# Editing a nanobody against a cell envelope biogenesis protein

The target was a cell envelope biogenesis protein, or possibly one domain of it: MAVLKLKLTQPMISVIQRCCIKGEPLRSYVNKRGRVCFEGIQDVGSTLFLTISGRAMLDYGNVLEVDIVKDGITYYNFTQEAMDICGVKNFKSL

The starting nanobody, numbered sequentially rather than by an antibody scheme, was: QVQLQESGGGLVQPGGSLRLSCAASGDISTFLYMGWYRQSPGKQRELVATINRRGRTSHVYSVKGRFTISRENAKNAWYLQMNSLKPEDTGVYYCHALLGGLRESWGQGTQVTVSS

Backbone model:
Amino acid sequence: MAVLKLKLTQPMISVIQRCCIKGEPLRSYVNKRGRVCFEGIQDVGSTLFLTISGRAMLDYGNVLEVDIVKDGITYYNFTQEAMDICGVKNFKSL
Amino acid sequence: QVQLQESGGGLVQPGGSLRLSCAASGDISTFLYMGWYRQSPGKQRELVATINRRGRTSHVYSVKGRFTISRENAKNAWYLQMNSLKPEDTGVYYCHALLGGLRESWGQGTQVTVSS
Repeated sequence: MAVLKLKLTQPMISVIQRCCIKGEPLRSYVNKRGRVCFEGIQDVGSTLFLTISGRAMLDYGNVLEVDIVKDGITYYNFTQEAMDICGVKNFKSL
Repeated sequence: QVQLQESGGGLVQPGGSLRLSCAASGDISTFLYMGWYRQSPGKQRELVATINRRGRTSHVYSVKGRFTISRENAKNAWYLQMNSLKPEDTGVYYCHALLGGLRESWGQGTQVTVSS
């Protein structure tokens, strides 16, 4: 089929799957040098990996939605479309 | 190489409105994603709202229904319409852009003060 699904990269798929399975939201913050960095919780990935993946998700669009900010930390939900593509359910809603 | 300039801040009473603008100049061909952030004294800079290249918006819960991020298609300008302002919205507001190549750009900030 020449028609492709939404073009999520393998790193994006991995992050979405891990976060959804663990029930752990992807988060971002502004570091002391003014960069937007991403972080996760246990077993989701390193800060560098998550920052590359998170920025790619923001760039791609229709993957992340902002939920809440607390103490400078932004918490994200994944869109239903992204979760469907990754074959996951039971997303932690904030 | 990409410069962002905010405008529209000021002093306003609680319940009032302000419209912030962010104008981009320079090589915007790699411009991917824009957000408004704010920073109150003694706190960390925090996200307020985002808009992507396709016009999809997101707003943090604390401003939902009161603030609206938007883009003017004919210009490389973005806006934050702020209604029903509260004292806790006081701070310096920054526009932020994600660019290709893991680059990003910030404006210099515009002060918003909400007090009676």

All structures and binding outcomes here were predicted from computer models of the complex, not measured.

## CDR1, CDR3 and the target's helix

Trial 1 combined Tyr33Leu and Glu104Leu, and the variant was predicted to bind far worse than the starting design. The binder's Tyr33 had rested against the target's Leu58. Its Glu104 had lain along the target's Arg35, hydrogen-bonded to the Val36 backbone and formed a salt bridge with Arg55. Leucine cannot make those polar interactions, but the variant had no reliable pose and neither edit could be singled out.

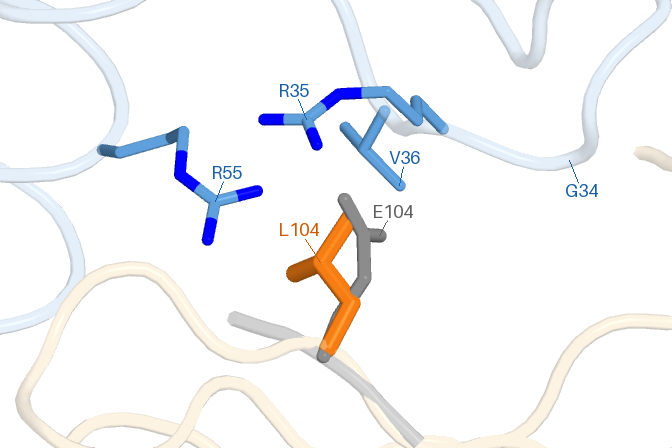
Glu104Leu near the target's Arg35, Val36 and Arg55, with the variant overlaid on the earlier pose, the old side chain in gray, the new in orange and target residues in blue. Dashes in these pictures mark polar contacts in a single prediction; only those that persist from model to model count as bonds in the text.

Trial 2 made Tyr33Arg, Arg53Lys and Arg103Gly, and binding was expected to be far weaker than the starting design's. The binder's Arg53 had formed a salt bridge with the target's Asp59, and its Arg103 backbone had hydrogen-bonded to the target's Arg55. Putting a charge beside the target's greasy Leu58 may have been costly, but the model could not place this variant with any certainty, so the cause stayed open.

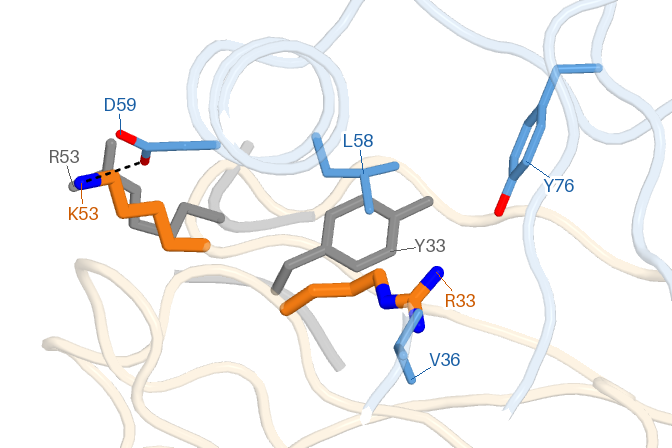
Tyr33Arg and Arg53Lys, shown with the target's Val36, Leu58, Asp59 and Tyr76.

Trial 3 paired Leu32Ala with Leu98Phe, and predicted engagement of the target improved. Ala32 still touched the target's Asp59, as leucine had. Leu98 had met only the target's Arg55, whereas Phe98 also reached Val36, plausibly because its broad ring spanned the gap between helix and strand. The binder's Gly101 backbone also gained a hydrogen bond to Arg55, and its Leu102 met the target's Leu48. Both edits were kept.

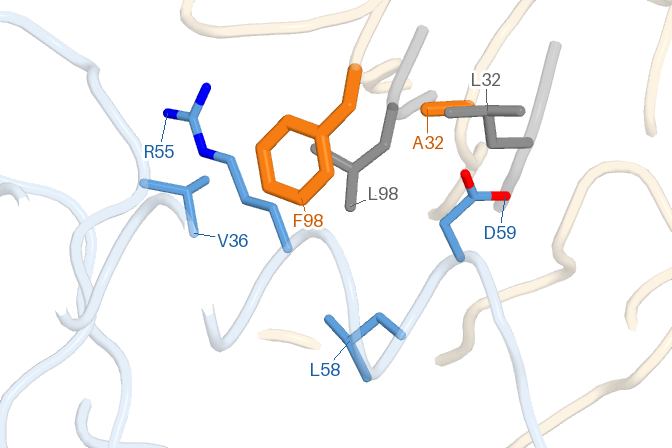
Leu98Phe and Leu32Ala with the target's Val36, Arg55, Leu58 and Asp59.

Trial 4 tested Glu104Asn alone, and the predicted hold on the target loosened sharply relative to the best design so far. Glu104 had formed salt bridges with the target's Arg35 and Arg55 while bonding to the Val36 backbone. With asparagine, no dependable pose emerged. Polarity alone was apparently insufficient, and the site probably needed glutamate's reach, its charge or both.

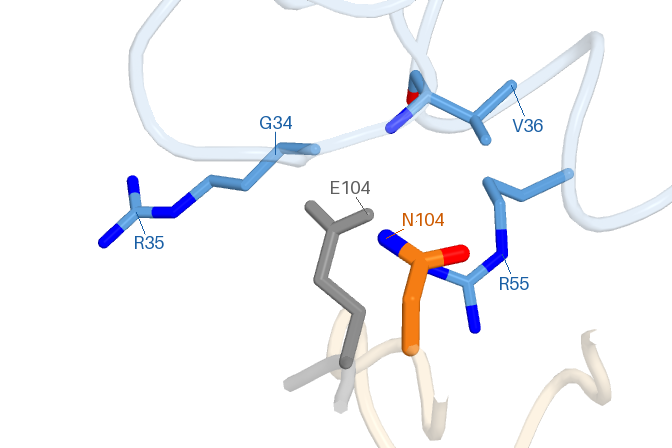
Glu104Asn beside the target's Gly34, Arg35, Val36 and Arg55.

## CDR2 and the stretch from Leu58 to Val66

Trial 5 made Asn52Arg, and the prediction was, in a word, worse. The binder's Asn52 had sat against the target's Asp59 and hydrogen-bonded to its backbone, while arginine only grazed the target's Leu58, Gly61, Asn62 and Leu64. The binder's Arg54 also lost its bonds to the Asp59 and Tyr60 backbone, which a new salt bridge from Arg56 to the target's Glu65 did not offset. A short polar side chain seemed to suit this turn better.

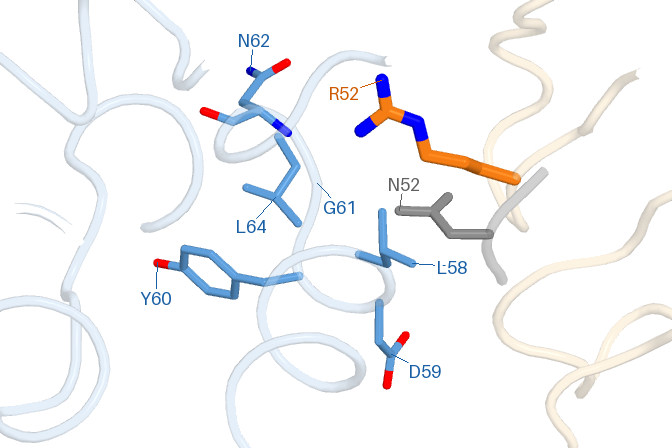
Asn52Arg with the target's Leu58 through Asn62, and Leu64.

Trial 6 introduced Ser58Gln, which the model marked as probably a better binder. Serine had touched the target's Val66 and hydrogen-bonded to its backbone. Glutamine kept those contacts, added a bond to the Leu64 backbone and lay against Glu65. Its longer side chain, ending in an amide that both donates and accepts hydrogen bonds, likely matched the exposed edge of this strand. The edit was carried forward.

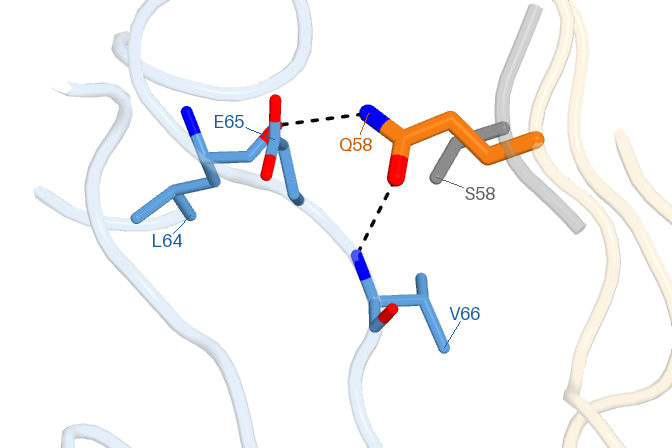
Ser58Gln alongside the target's Leu64, Glu65 and Val66.

Trial 7 combined Arg54Ser and Gln58Tyr, and the variant was predicted to bind worse than the best design so far. The binder's Arg54 had bonded to the target's Asp59 backbone, whereas serine made no lasting contact. Tyr58 leaned on the target's Leu64 and Val66 without glutamine's hydrogen bonds to them. Either loss could have mattered.

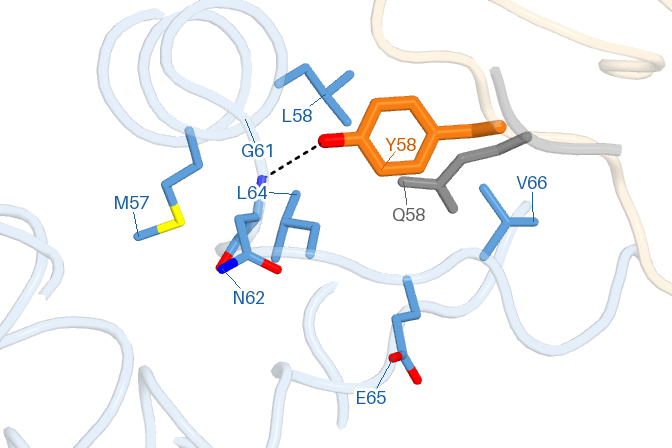
Gln58Tyr among the target's Leu58, Leu64, Glu65 and Val66.

## Around the target's Arg55, Leu58 and Asp59

Trial 8 made Tyr33Phe, and expected binding was on par with the best design so far. Either ring rested on the target's Leu58, suggesting that the tyrosine hydroxyl contributed little. The binder's Arg56 lost a hydrogen bond to the target's Asn62 at no evident cost. The edit was not adopted.

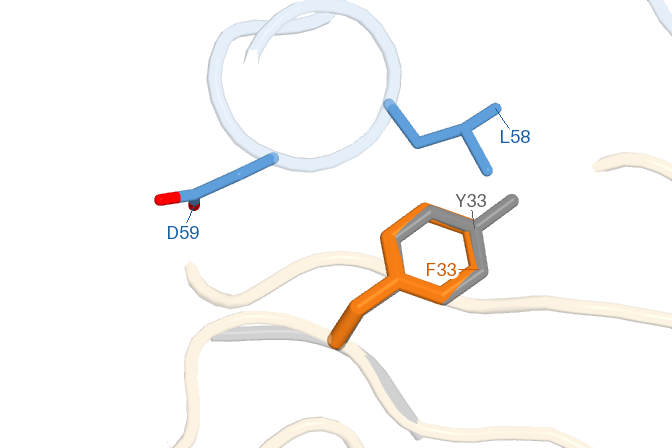
Tyr33Phe next to the target's Leu58 and Asp59.

Trial 9 paired Tyr33Thr with Leu102Met, and the modelled effect on binding was an improvement. Thr33 stayed against the target's Leu58 and added hydrogen bonds to Asp59 from both backbone and side chain, a natural role for a small hydroxyl-bearing residue near a carboxylate. Flexible Met102 kept leucine's contacts with the target's Leu48 and Ile52 and added Thr51, though the backbone bond to Arg55 went. In the framework, Arg45 met the target's Val30 and Tyr61 bonded backbone to backbone with Asp67. Both edits were kept, their separate contributions unknown.

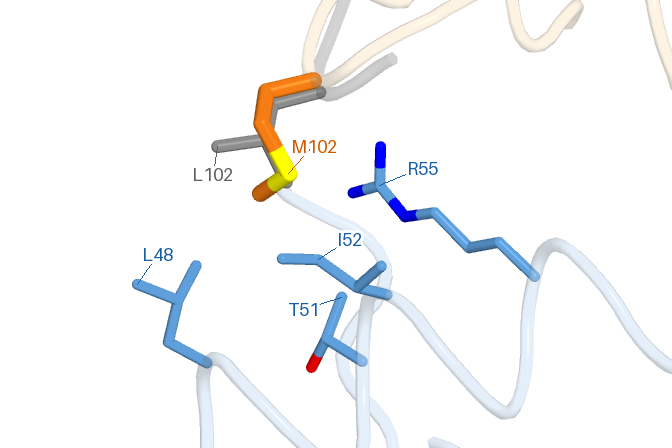
Leu102Met with the target's Leu48, Thr51, Ile52 and Arg55.

Trial 10 tested Glu104Leu by itself, and the binder's predicted grip loosened greatly. Glutamate had again contacted the target's Arg35, Val36 backbone and Arg55, and the leucine variant had no trustworthy pose. This edit alone could therefore have accounted for trial 1, probably because a hydrocarbon side chain cannot satisfy a backbone amide or complement nearby arginines.

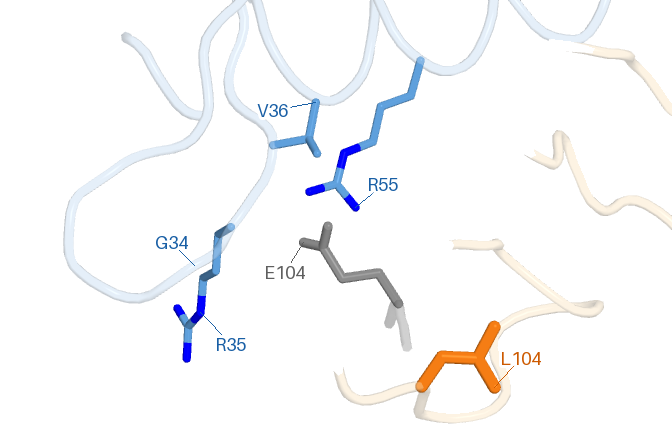
Glu104Leu overlaid on the earlier pose, near the target's Gly34, Arg35, Val36 and Arg55.

## CDR2 between the helix and the strand

Trial 11 made Thr50Ile, Thr57Glu and Gly100Arg, and the predicted result could be summed up as better. Thr50 had only brushed the target's Leu58, while isoleucine nestled against both Leu58 and Val66. Positions 57 and 100 made no persistent contact before or after. The binder's Asn52 exchanged its bond to the target's Asp59 backbone for one to Leu58, and Arg56 gained bonds to the Gly61 and Leu64 backbone, while Thr33 and Met102 each lost some packing. Filling a hydrophobic gap was a plausible explanation, though Thr50Ile was not tested alone. All three edits went forward.

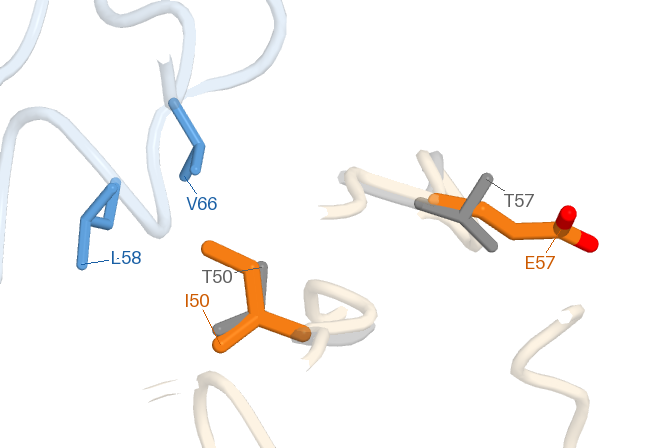
Thr50Ile and Thr57Glu, shown with the target's Leu58 and Val66.

Trial 12 combined Thr33Ile and Asn52Tyr, giving what was probably a far worse binder in the model. Ile33 touched the target's Leu58 but lacked threonine's hydrogen bonds to Asp59. Tyr52 bonded to the target's Val66 backbone instead of those of Leu58 and Gly61. The pose shifted, and the binder's Tyr37 and Arg45 came away from the target's Val30. Larger side chains may have displaced the binder from its polar anchors.

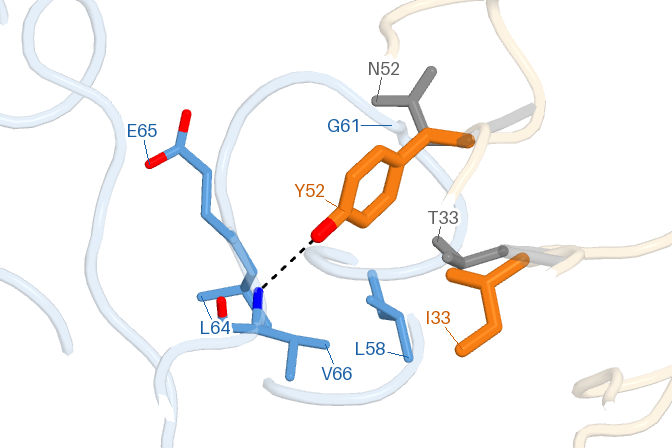
Asn52Tyr and Thr33Ile with the target's Leu58, Gly61 and Leu64 through Val66, the old binder overlaid on the new pose.

Trial 13 made Ile50Tyr, Arg53His and Glu104Tyr, and the variant was predicted to bind far worse. Tyr50 kept the target's Leu58 but lost Val66. His53 still hydrogen-bonded to the target's Asp59, without arginine's salt bridge. Tyr104 lay against the target's Gly34 and Arg35 but lacked the bond to the Val36 backbone. Earlier trials made position 104 a suspect, although every edit gave something up.

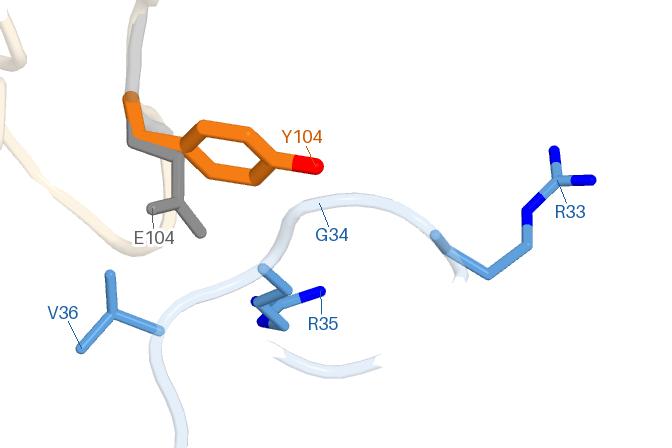
Glu104Tyr beside the target's Arg33, Gly34, Arg35 and Val36.

Trial 14 paired Gln58Arg with Met102Ile, and binding was expected to be weaker than for the best design so far. The binder's Arg58 bonded to the target's Leu58 and Leu64 backbone but lost glutamine's bond to Val66. The shorter, branched Ile102 kept the target's Ile52 and the backbone bond to Arg55, yet no longer packed against Thr51 or Arg55. The binder's Thr33 also traded its bonds with the Asp59 side chain for one to that residue's backbone. Either edit may have worsened the fit.

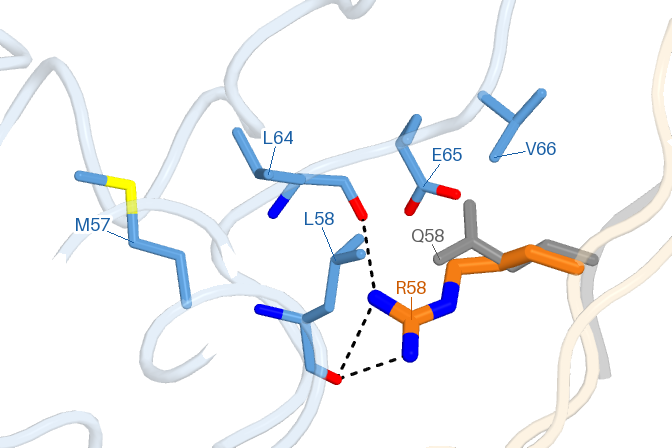
Gln58Arg among the target's Met57, Leu58, Leu64, Glu65 and Val66.

## CDR3 and its neighbors

Trial 15 combined Phe98Leu and Glu104His, and predicted engagement was greatly reduced. Leu98 still met the target's Arg55 but no longer reached Val36. His104 stayed against the target's Arg35 without bonding to the Val36 backbone. The binder's Tyr37 lost Val36 too, suggesting that this residue was a shared anchor, held through both side chain and backbone.

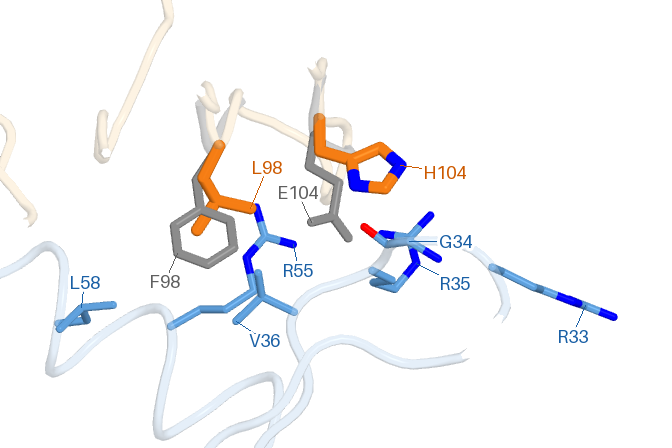
Glu104His and Phe98Leu with the target's Arg33 through Val36, Arg55 and Leu58.

Trial 16 made Asn52Glu and Phe98Glu, and the computed hold on the target became far looser. Asn52 had bonded to the target's Leu58 and Gly61 backbone, and Phe98 had covered its Val36 and Arg55. No credible pose remained to inspect. Charged glutamate cannot donate hydrogen bonds as asparagine does, nor supply a ring's nonpolar surface, so either edit could have been responsible.

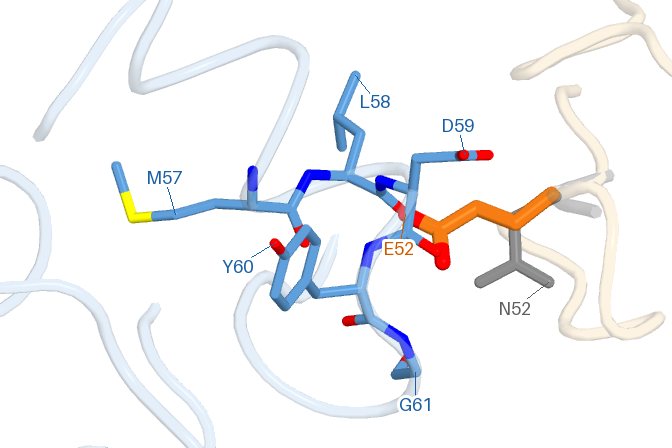
Asn52Glu overlaid on the earlier pose, near the target's Met57 through Gly61.

Trial 17 tested Arg103Lys, and the one-word prediction was neutral. Both residues hydrogen-bonded to the target's Arg55 through their own backbone, which likely explained why exchanging similar side chains mattered little. The edit was not kept.

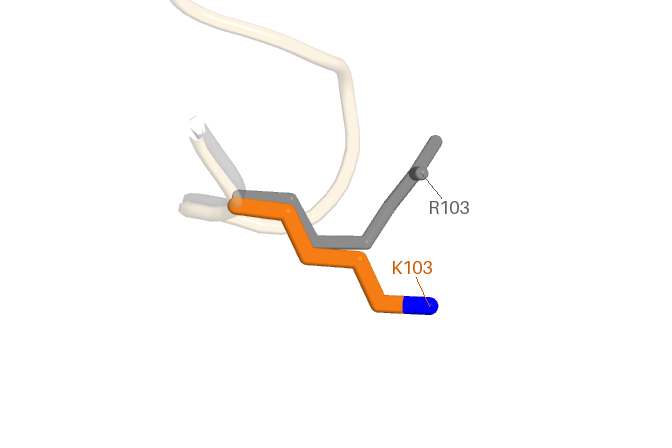
Arg103Lys, with no target residue near enough to be drawn.

## The interface as a whole

The best design came from trial 11 and carried Leu32Ala, Tyr33Thr, Thr50Ile, Thr57Glu, Ser58Gln, Leu98Phe, Gly100Arg and Leu102Met. It had a confidently modelled interface and was predicted to bind far better than the starting design.

Its sequence was: QVQLQESGGGLVQPGGSLRLSCAASGDISTFATMGWYRQSPGKQRELVAIINRRGREQHVYSVKGRFTISRENAKNAWYLQMNSLKPEDTGVYYCHAFLRGMRESWGQGTQVTVSS

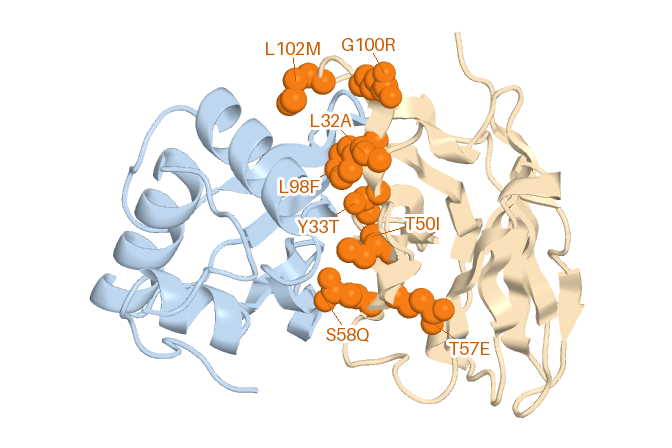
The whole final complex, with the target in pale blue, the binder in pale orange and side chains that differ from the start as orange spheres.

The predictions favored keeping the binder's Glu104, beside the target's Arg35 and bonded to the Val36 backbone, since every variant replacing it fared far worse. They also favored compact or amide-bearing hydrogen-bond partners: Thr33 for the target's Asp59, Asn52 for the Leu58 and Gly61 backbone, and Gln58 for the Leu64 and Val66 backbone. The binder's Arg53 supplied a positive charge opposite Asp59.

For the nonpolar surfaces, the favored designs had aromatic Phe98 across the target's Val36 and Arg55, aliphatic Ile50 between Leu58 and Val66, and flexible Met102 along Thr51 and Ile52, though each arrived with other edits. The binder's framework stayed unedited, with Tyr37 and Trp106 covering the target's Val30 and Val36, and Leu47 and Val60 covering Val66.

The predictions argued against removing the glutamate at 104, placing a large or charged residue at 52, or giving up the amide at 58 for a ring or a charge. Overall, they favored filling hydrophobic gaps while preserving hydrogen bonds to the target's exposed backbone.